# Antibody variants against a DUF2442 protein

A phenylalanine, set in a helix just after a proline and a glycine, was the landmark of this binding site. It belonged to our target, a DUF2442 domain-containing protein from Cylindrospermopsis, and facing it was an antibody Fv.

The target sequence: MIRVFTVVAESDFHLILRFSNDEKRRFDMRPYLDMTVFQPLKNPGFFGLASVNYGTVVWPGEIDIAPETLYELSVRLPG

The starting antibody: VH: EVQLVQSGAEVKKPGESLKISCKGSGYNLINSLIGWVRQMPGKGLEWMGIIYIGDGVTRYSPSFQGQVTISADKSITTAYLQWSSLKASDTAMYYCARIDFSAAFDYWGQGTLVTVSS VL: DIVMTQTPLSSPVTLGQPASISCRSSQSLDLNEDYTYLSWLQQRPGQPPRLLIYDASNRFSGVPDRFSGSGAGTDFTLKISRVEAEDVGVYYCMQSFFPDVTFGGGTKVEIK

Here is the predicted structure of the unmutated complex.
Amino acid sequence: MIRVFTVVAESDFHLILRFSNDEKRRFDMRPYLDMTVFQPLKNPGFFGLASVNYGTVVWPGEIDIAPETLYELSVRLPG
Amino acid sequence: EVQLVQSGAEVKKPGESLKISCKGSGYNLINSLIGWVRQMPGKGLEWMGIIYIGDGVTRYSPSFQGQVTISADKSITTAYLQWSSLKASDTAMYYCARIDFSAAFDYWGQGTLVTVSS
Amino acid sequence: DIVMTQTPLSSPVTLGQPASISCRSSQSLDLNEDYTYLSWLQQRPGQPPRLLIYDASNRFSGVPDRFSGSGAGTDFTLKISRVEAEDVGVYYCMQSFFPDVTFGGGTKVEIK
């Protein structure tokens, strides 16, 4: 079962992620910002409050994304 | 009507601790972001960090990471800015401001002047 | 960090005449075509900053219509169509696109 170990919110609504399989990946959140549940994330200050809880990325207000979605739709980075 | 009321001016010595407050009223600020901004004497504005009042989650400017602590007490809709050991270079005006859904700083506190001198 | 560059540093203006302040960001502040994360603040002498313009061109509640904002991408302008005595102060642009907010260096508007 894939889990997120660390998250860093960076510029232009991207997340830098490290997963339980030790892969580092970059996830582009921009395609999802128009979804109703993710509308608050259009505020970059709010987006920047991304953290890890229960093996995935969460934001204030109980906004989260499944770790499999983050893994499958992200781009692998060196390291 | 949103209001942010900050604690009063402080005169401190180097090495002393300090905690200043920013109390919100007139709107449900629990679901709001509060930012802290420094203005050194005769200088411009510097963003220090933000907090989501509702759960206390913070993000710091890289320049202020490890230098200050931002916290909140949601039961009284109050954000705090805190130093464990003040330096003379911390002498400045400190503002809190609300960040609304449009990502603008729409309401500002009156400021808290902090003077640190021996 | 997104660098915000304001010009001019100082803008002495005759009462009733226009003033124009420029702000340039080191990268685009647009989220697609939906929103531009650029605001303008006014700080009168001895007062806290106040919001004038958000989304590059939208006046905040209670701001007189002599203030207007324009621009997109990396180039932005604040205009005061007819400067009044109460408009004296320092004006800042501010980007909130990046999770870390940055401000322009400020432009002092004063009456000559």
């Amino acid at each position: 079962m894939i889990r997120v170990f660390t998250v860093v919110a960076e510029s232009d609504f991207h997340l830098i992620l490290r997963f339980s399989n030790d892969e580092k990946r970059r996830f582009d959140m921009r395609p999802y910002l128009d979804m109703t549940v993710f509308q608050p994330l259009k505020n970059p200050g709010f987006f920047g409050l991304a953290s890890v809880n229960y093996g995935t990325v969460v934001w204030p207000g109980e906004i989260d994304i499944a770790p499999e979605t983050l893994y499958e739709l992200s781009v692998r980075l060196p390291g | 009507e949103v209001q942010l009321v900050q604690s009063g001016a402080e005169v401190k010595k180097p090495g002393e601790s300090l905690k200043i407050s920013c109390k919100g009223s007139g709107y449900n600020l629990i679901n709001s972001l509060i930012g802290w901004v420094r203005q050194m004497p005769g200088k411009g504005l510097e963003w220090m960090g933000i907090i989501y009042i509702g759960d206390g989650v913070t993000r710091y400017s890289p320049s202020f990471q490890g230098q200050v602590t931002i916290s909140a007490d949601k039961s009284i809709t109050t954000a705090y800015l805190q130093w464990s050991s003040l330096k003379a270079s911390d002498t400045a005006m400190y503002y809190c401001a609300r960040i609304d859904f449009s990502a603008a700083f729409d309401y500002w506190g009156q400021g808290t002047l902090v003077t640190v001198s021996s | 960090d997104i660098v915000m560059t304001q010009t001019p540093l100082s803008s002495p203006v005759t009462l009733g005449q226009p003033a124009s302040i420029s702000c340039r960001s080191s990268q685009s502040l647009d989220l697609n075509e939906d929103y531009t994360y650029l605001s303008w603040l006014q700080q009168r002498p001895g007062q806290p900053p106040r919001l004038l313009i958000y989304d590059a061109s939208n006046r905040f509640s209670g701001v007189p219509d002599r203030f207007s904002g324009s621009g997109a991408g990396t180039d932005f302008t604040l205009k005061i169509s007819r400067v009044e005595a109460e408009d004296v102060g320092v004006y800042y642009c501010m980007q909130s696109f990046f999770p870390d907010v940055t401000f322009g260096g400020g432009t002092k508007v004063e009456i000559k």

The structures and outcomes here were computed with a structural model, so take them as plausible predictions that no measurement has confirmed. Numbering runs sequentially along each chain.

At the outset, the heavy chain lay against that landmark, target Phe46, along with Gly45, Leu49 and Pro60. The light chain covered the target loop around Phe13 and reached Lys42 and Pro44. Each mutant was made from, and compared with, the best design so far, which I'll call the reference.

## 1. Light-chain F98S

Light-chain Phe98, in CDR-L3, rested against target Ser11. With F98S introduced, the predicted affinity for the target rose sharply.

The serine only grazed target Ser11 and Pro44, while heavy-chain Arg59 gained a hydrogen bond to the backbone of target Ala9. Removing a bulky ring probably let the antibody settle better against this strand. This mutant became the reference.

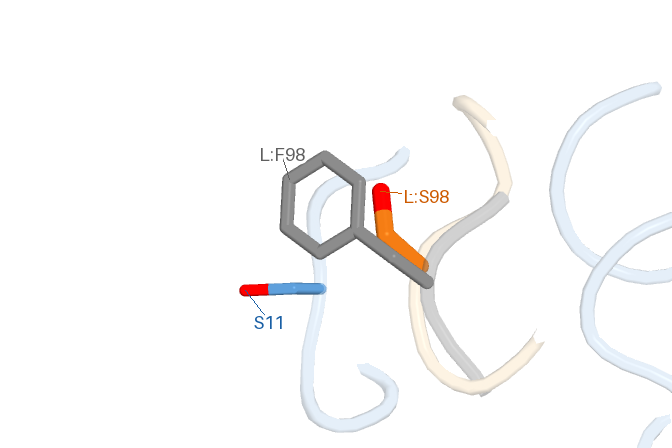
Light-chain F98S beside target Ser11, with the old side chain in gray, the new one in orange and the target in blue. In every panel, a dashed line is a polar contact in that particular model; the text follows the consensus of the predictions, so the two can differ.

## 2. Heavy-chain I99T and light-chain S96W

Heavy-chain Ile99, in CDR-H3, brushed target Asn43, and light-chain Ser96, in CDR-L3, brushed target Pro44. With I99T and S96W, the binder was predicted to grip about as well as before.

The threonine hydrogen-bonded to Asn43, and the tryptophan covered target Pro44 and Gly45. Some packing shifted elsewhere, and both the Ala9 bond and a salt bridge from light-chain Asp34 to target Lys42 disappeared. Gains and losses may have cancelled. The reference stood.

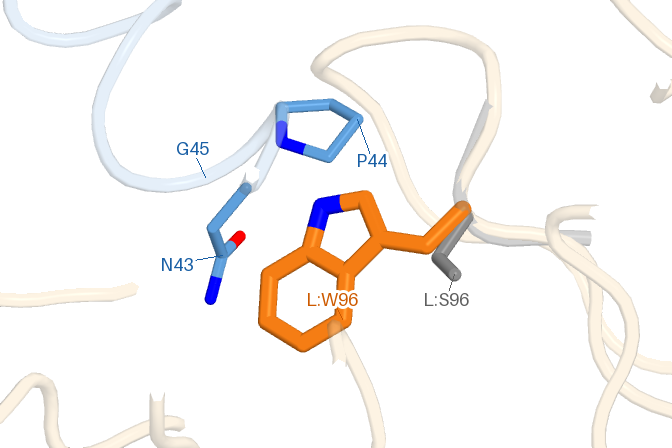
Light-chain S96W with target Asn43, Pro44 and Gly45.

## 3. Heavy-chain D55E

Heavy-chain Asp55, in CDR-H2, leaned on target Pro60. The D55E change seemed to help in the model.

Glutamate kept that contact and added a hydrogen bond to the backbone of target Gly61, while heavy-chain Val57 also came against Pro60. Since the charge was unchanged, the likely advantage was the reach of an extra methylene. The mutation was carried forward.

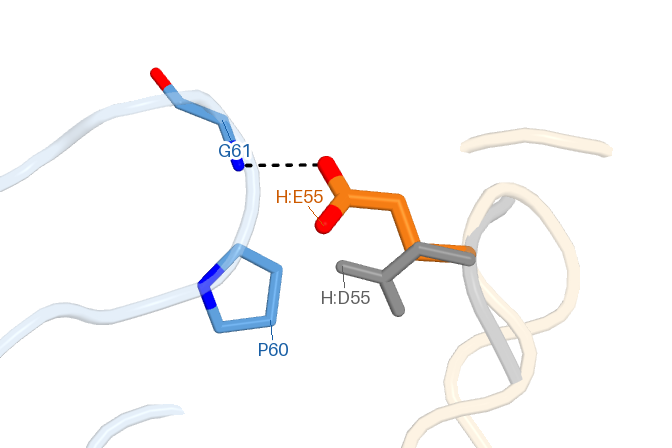
Heavy-chain D55E with target Pro60 and Gly61.

## 4. Heavy-chain I50M and V57I

In CDR-H2, heavy-chain Ile50 touched target Gly45 and Leu49, and heavy-chain Val57 touched target Leu49 and Pro60. Together, I50M and V57I severely compromised predicted affinity.

Ile57 kept the valine's partners, but Met50 held only Gly45. A flexible methionine may have fitted poorly beside Leu49, or the larger isoleucine may have crowded it. We can't assign the blame, and neither mutation was kept.

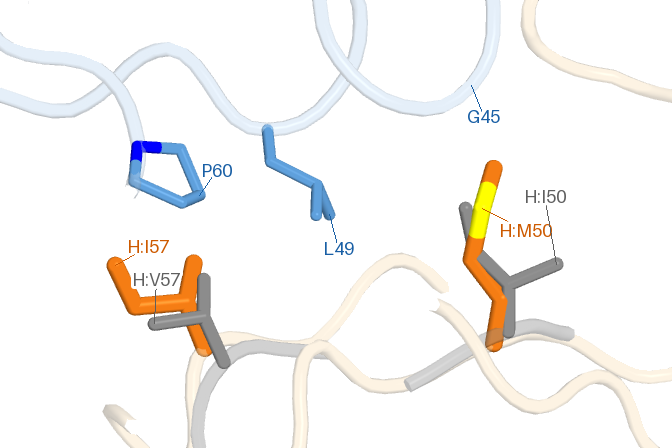
Heavy-chain I50M and V57I with target Gly45, Leu49 and Pro60.

## 5. Heavy-chain D100S

Heavy-chain Asp100, in CDR-H3, hydrogen-bonded through its backbone to target Asn43. With D100S introduced, the computed affinity held steady.

Serine made the same bond. A backbone contact can survive a change of side chain, which probably explains the indifference. The reference retained aspartate.

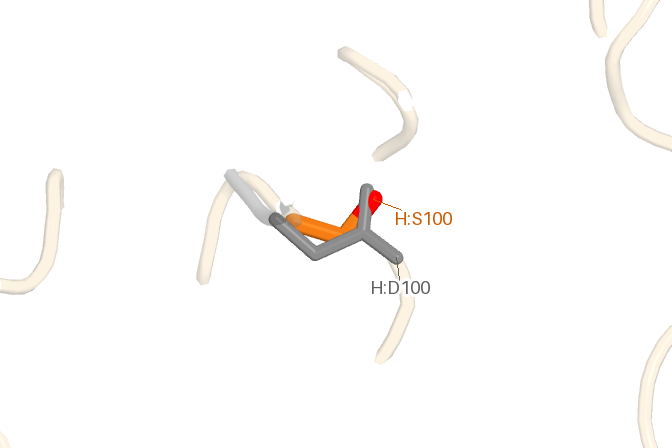
Heavy-chain D100S, with no target residue near enough to be drawn.

## 6. Light-chain Y37R

Light-chain Tyr37, in CDR-L1, lay against target Phe13 and Pro44 and hydrogen-bonded to the backbone of target Lys42. With Y37R, the binder was predicted to grip the target worse.

Arginine merely skimmed Lys42 and Pro44, giving up both the hydrogen bond and Phe13. Light-chain Leu31 also lost hold of target Leu33. In this setting, arginine apparently replaced neither the ring's packing nor its polar contact, and tyrosine stayed.

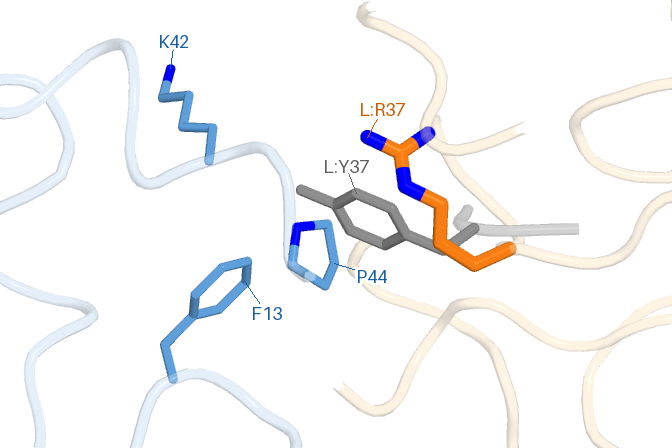
Light-chain Y37R with target Phe13, Lys42 and Pro44.

## 7. Light-chain F97Y

Light-chain Phe97, in CDR-L3, sat against target Asp12 and Phe13. The F97Y change seemed to do nothing to predicted binding.

Tyrosine preserved both contacts and added a hydrogen bond to Asp12. Why no benefit? Polar groups must shed water to pair up, and this bond may only have repaid that cost. The reference was unchanged.

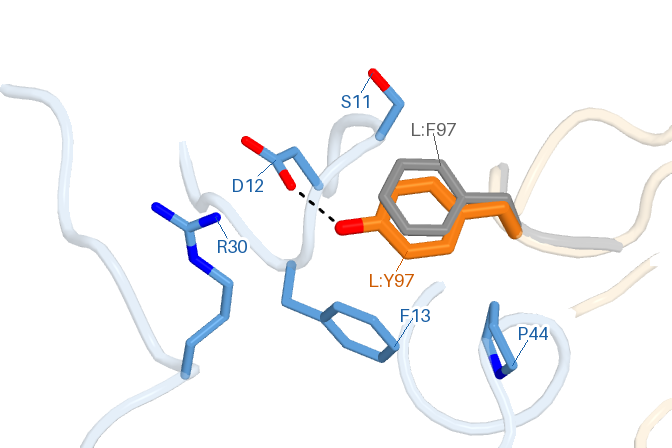
Light-chain F97Y with target Ser11, Asp12, Phe13, Arg30 and Pro44.

## 8. Heavy-chain R59S

Heavy-chain Arg59, in CDR-H2, hydrogen-bonded to the backbones of target Ala9 and Gly48 and lay along Gly48. The R59S mutation badly compromised modelled affinity.

Serine made neither bond and scarcely reached target Gly48 and Leu49. Light-chain Pro99 also slipped off target Glu10. Arginine's length and multiple hydrogen-bond donors probably let it bridge the strand and the helix as serine could not. The reference kept it.

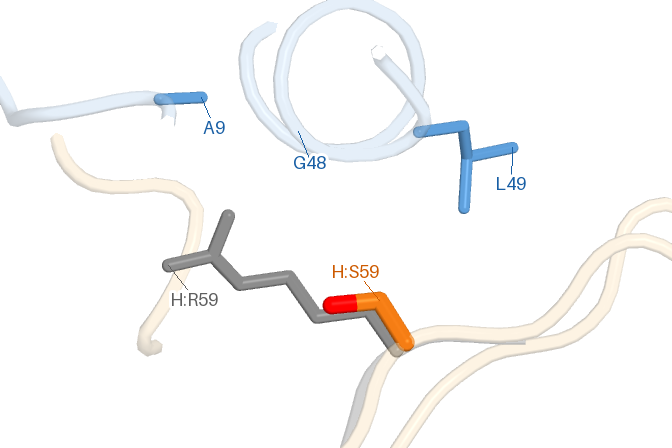
Heavy-chain R59S with target Ala9, Gly48 and Leu49.

## 9. Heavy-chain F101D

Heavy-chain Phe101, in CDR-H3, had no lasting contact with the target. With F101D introduced, the predicted affinity rose.

Aspartate made only glancing contact with target Asn43, so the contacts don't really explain the gain. Perhaps a small polar residue suited this edge better than a hydrophobic ring with no target partner. This mutant became the reference.

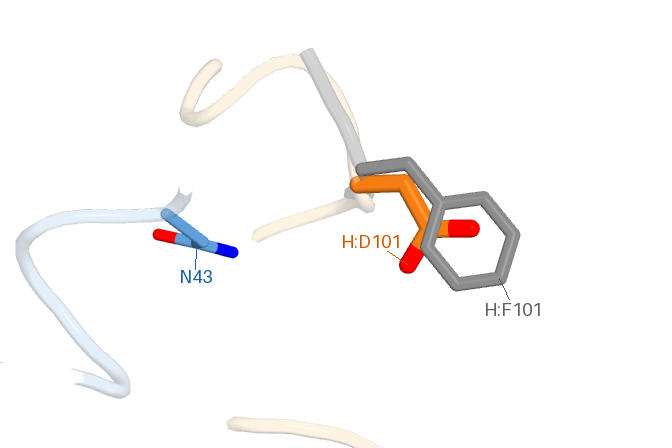
Heavy-chain F101D with target Asn43.

## 10. Heavy-chain V57T

Back in CDR-H2, heavy-chain Val57 touched target Leu49 and Pro60. With V57T, the modelled grip was about the same.

Threonine kept both partners. It has nearly valine's branched shape, which suggests that shape was enough here and a hydroxyl was tolerable. Valine remained in the reference.

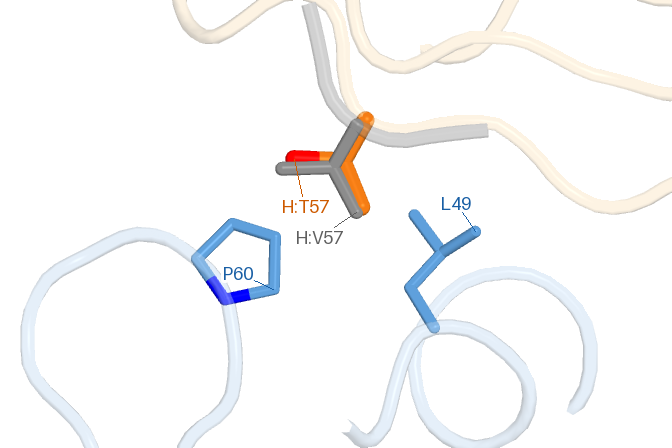
Heavy-chain V57T with target Leu49 and Pro60.

## 11. Light-chain F97Y

In the current reference, light-chain Phe97 rested on target Ser11 and Asp12. The F97Y change again seemed to make no difference to the prediction.

Tyrosine hydrogen-bonded to Asp12 and lay against target Asp12 and Phe13. It apparently exchanged one set of contacts for another of similar worth, and it was not adopted.

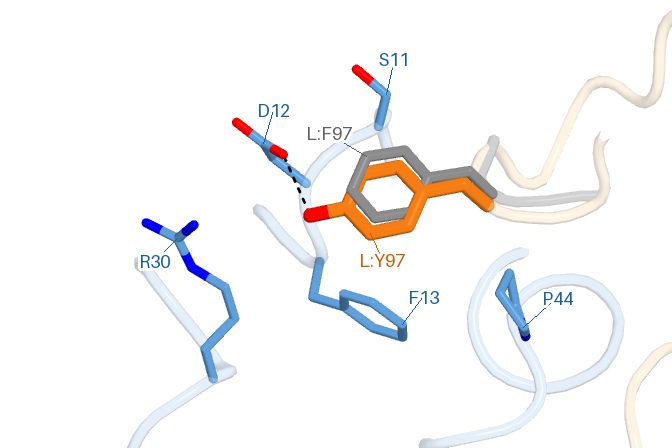
Light-chain F97Y among target Ser11, Asp12, Phe13, Arg30 and Pro44.

## 12. Heavy-chain Y52W

Heavy-chain Tyr52, in CDR-H2, met our landmark, target Phe46, as well as target Pro60. The Y52W mutation spared predicted affinity without improving it.

Tryptophan touched the same residues, so its larger ring seemingly found nothing more of value to cover. The reference kept tyrosine.

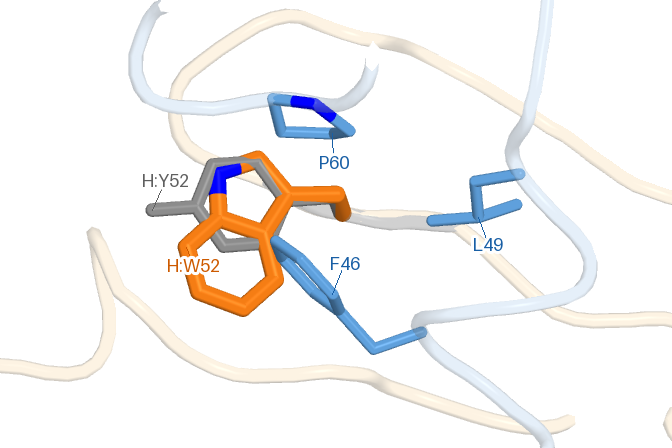
Heavy-chain Y52W with target Phe46, Leu49 and Pro60.

## 13. Heavy-chain I99M and light-chain N58T

Heavy-chain Ile99 lightly touched target Asn43, while light-chain Asn58, in CDR-L2, had no consistent target contact. With I99M and N58T introduced, the computed affinity rose.

Methionine grazed target Asn43 and Gly45, threonine still had no steady partner, and heavy-chain Ile50 lost its contact with Gly45. These contacts offer no clear explanation, and neither mutation can be credited alone. Both entered the reference.

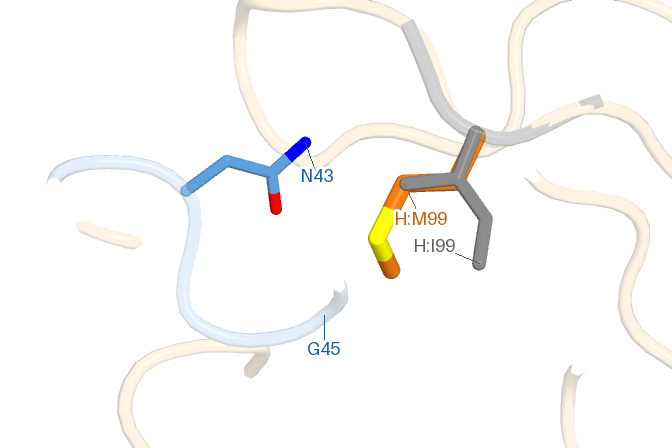
Heavy-chain I99M with target Asn43 and Gly45.

## 14. Light-chain Y37R

Light-chain Tyr37 still touched target Phe13 and Pro44 and bonded to the backbone of target Lys42. With Y37R, this binder was predicted to grip about as well as the reference.

This time arginine kept the backbone bond and the packing against Pro44, although the salt bridge from light-chain Asp34 to Lys42 was lost. Preserving more of tyrosine's role may be why the same mutation fared differently in this background. The reference did not change.

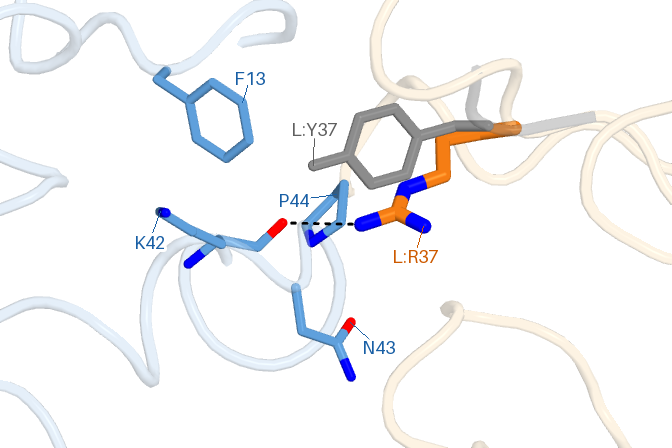
Light-chain Y37R with target Phe13, Lys42, Asn43 and Pro44.

## 15. Heavy-chain Y52D and light-chain F97Y

Heavy-chain Tyr52 lay against target Phe46 and Pro60, and light-chain Phe97 against target Ser11 and Asp12. Together, Y52D and F97Y seemed to leave predicted binding where it was.

Asp52 kept Pro60 but let go of Phe46, while Tyr97 again bonded to Asp12 and touched target Phe13. Since F97Y alone had been neutral in earlier references, the ring at heavy-chain position 52 was probably dispensable. Neither mutation went forward.

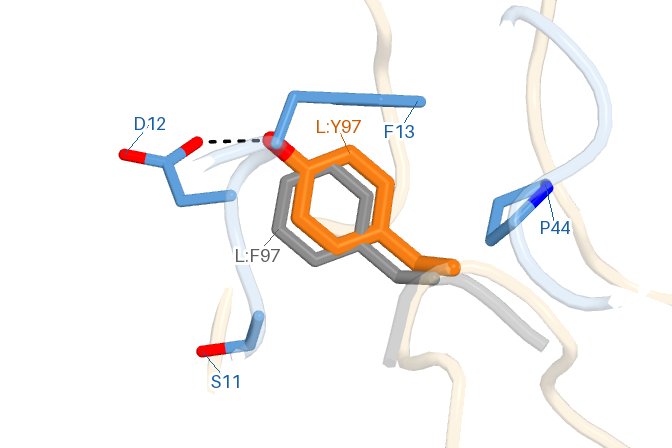
Light-chain F97Y with target Ser11, Asp12, Phe13 and Pro44.

## 16. Heavy-chain D101E

Heavy-chain Asp101 only just reached target Asn43. The D101E mutation left modelled affinity essentially intact.

Glutamate made the same faint contact. Extra length had found a new partner at heavy-chain position 55, but apparently found none here. Aspartate stayed.

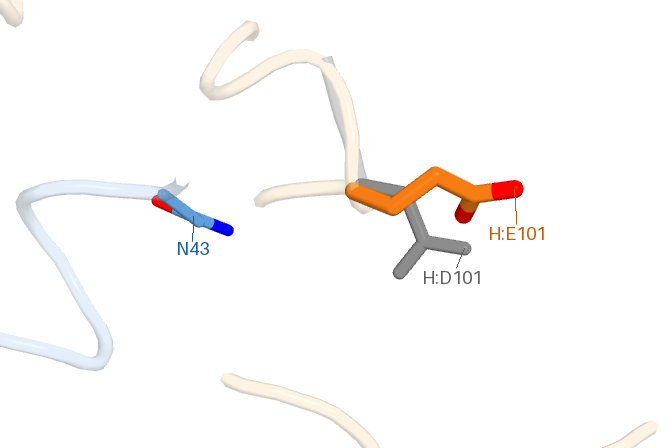
Heavy-chain D101E with target Asn43.

## 17. Heavy-chain E55H and light-chain P99V

Heavy-chain Glu55 touched target Pro60 and bonded to the Gly61 backbone. Light-chain Pro99, in CDR-L3, nestled against target Ala9, Glu10 and Gly48. With E55H and P99V introduced, the predicted affinity fell steeply.

Histidine kept Pro60 but lost the Gly61 bond, while valine retained proline's partners. Heavy-chain Arg59 lost its Ala9 bond, and the salt bridge to target Lys42 broke. Those last losses had been tolerated in mutant 2, so I suspect the missing Gly61 bond or a loop loosened without proline, though the pair can't be separated. The reference stood.

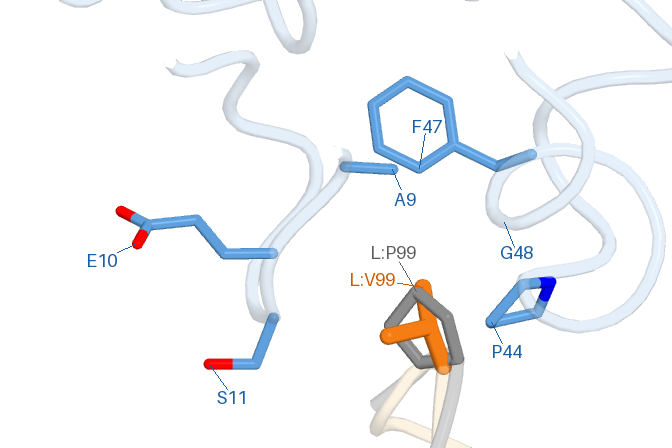
Light-chain P99V with target Ala9, Glu10, Ser11, Pro44, Phe47 and Gly48.

## The best design and what the target favored

The best of the series was mutant 13, predicted to bind far better than the start. It carried heavy-chain D55E, I99M and F101D with light-chain N58T and F98S.

Its sequence: VH: EVQLVQSGAEVKKPGESLKISCKGSGYNLINSLIGWVRQMPGKGLEWMGIIYIGEGVTRYSPSFQGQVTISADKSITTAYLQWSSLKASDTAMYYCARMDDSAAFDYWGQGTLVTVSS VL: DIVMTQTPLSSPVTLGQPASISCRSSQSLDLNEDYTYLSWLQQRPGQPPRLLIYDASTRFSGVPDRFSGSGAGTDFTLKISRVEAEDVGVYYCMQSFSPDVTFGGGTKVEIK

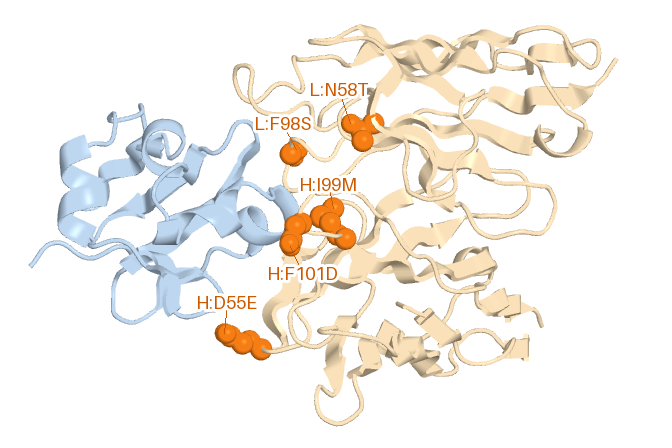
The whole final complex, with the target in pale blue, the binder in pale orange and the side chains that differ from the start as orange spheres.

So what did this target want? The predictions favored long polar side chains that reached its backbone: heavy-chain Arg59 for target Ala9 and Gly48, and heavy-chain Glu55 for target Gly61. At light-chain position 37, they favored a residue that both bonded to target Lys42 and covered Pro44, which tyrosine did more dependably than arginine.

They also preferred a small serine at light-chain position 98 and an acidic residue at heavy-chain position 101, with heavy-chain Met99 and light-chain Thr58 supported only as a pair. There was latitude at heavy-chain positions 52 and 100, and room for valine or threonine at heavy-chain 57 and phenylalanine or tyrosine at light-chain 97.

The predictions argued against phenylalanine at light-chain 98 or heavy-chain 101, and against cutting heavy-chain Arg59 down to serine. They also disfavored pairing heavy-chain I50M with V57I, or heavy-chain E55H with light-chain P99V. In the model, reaching this target's backbone paid off more reliably than adding bulk against it.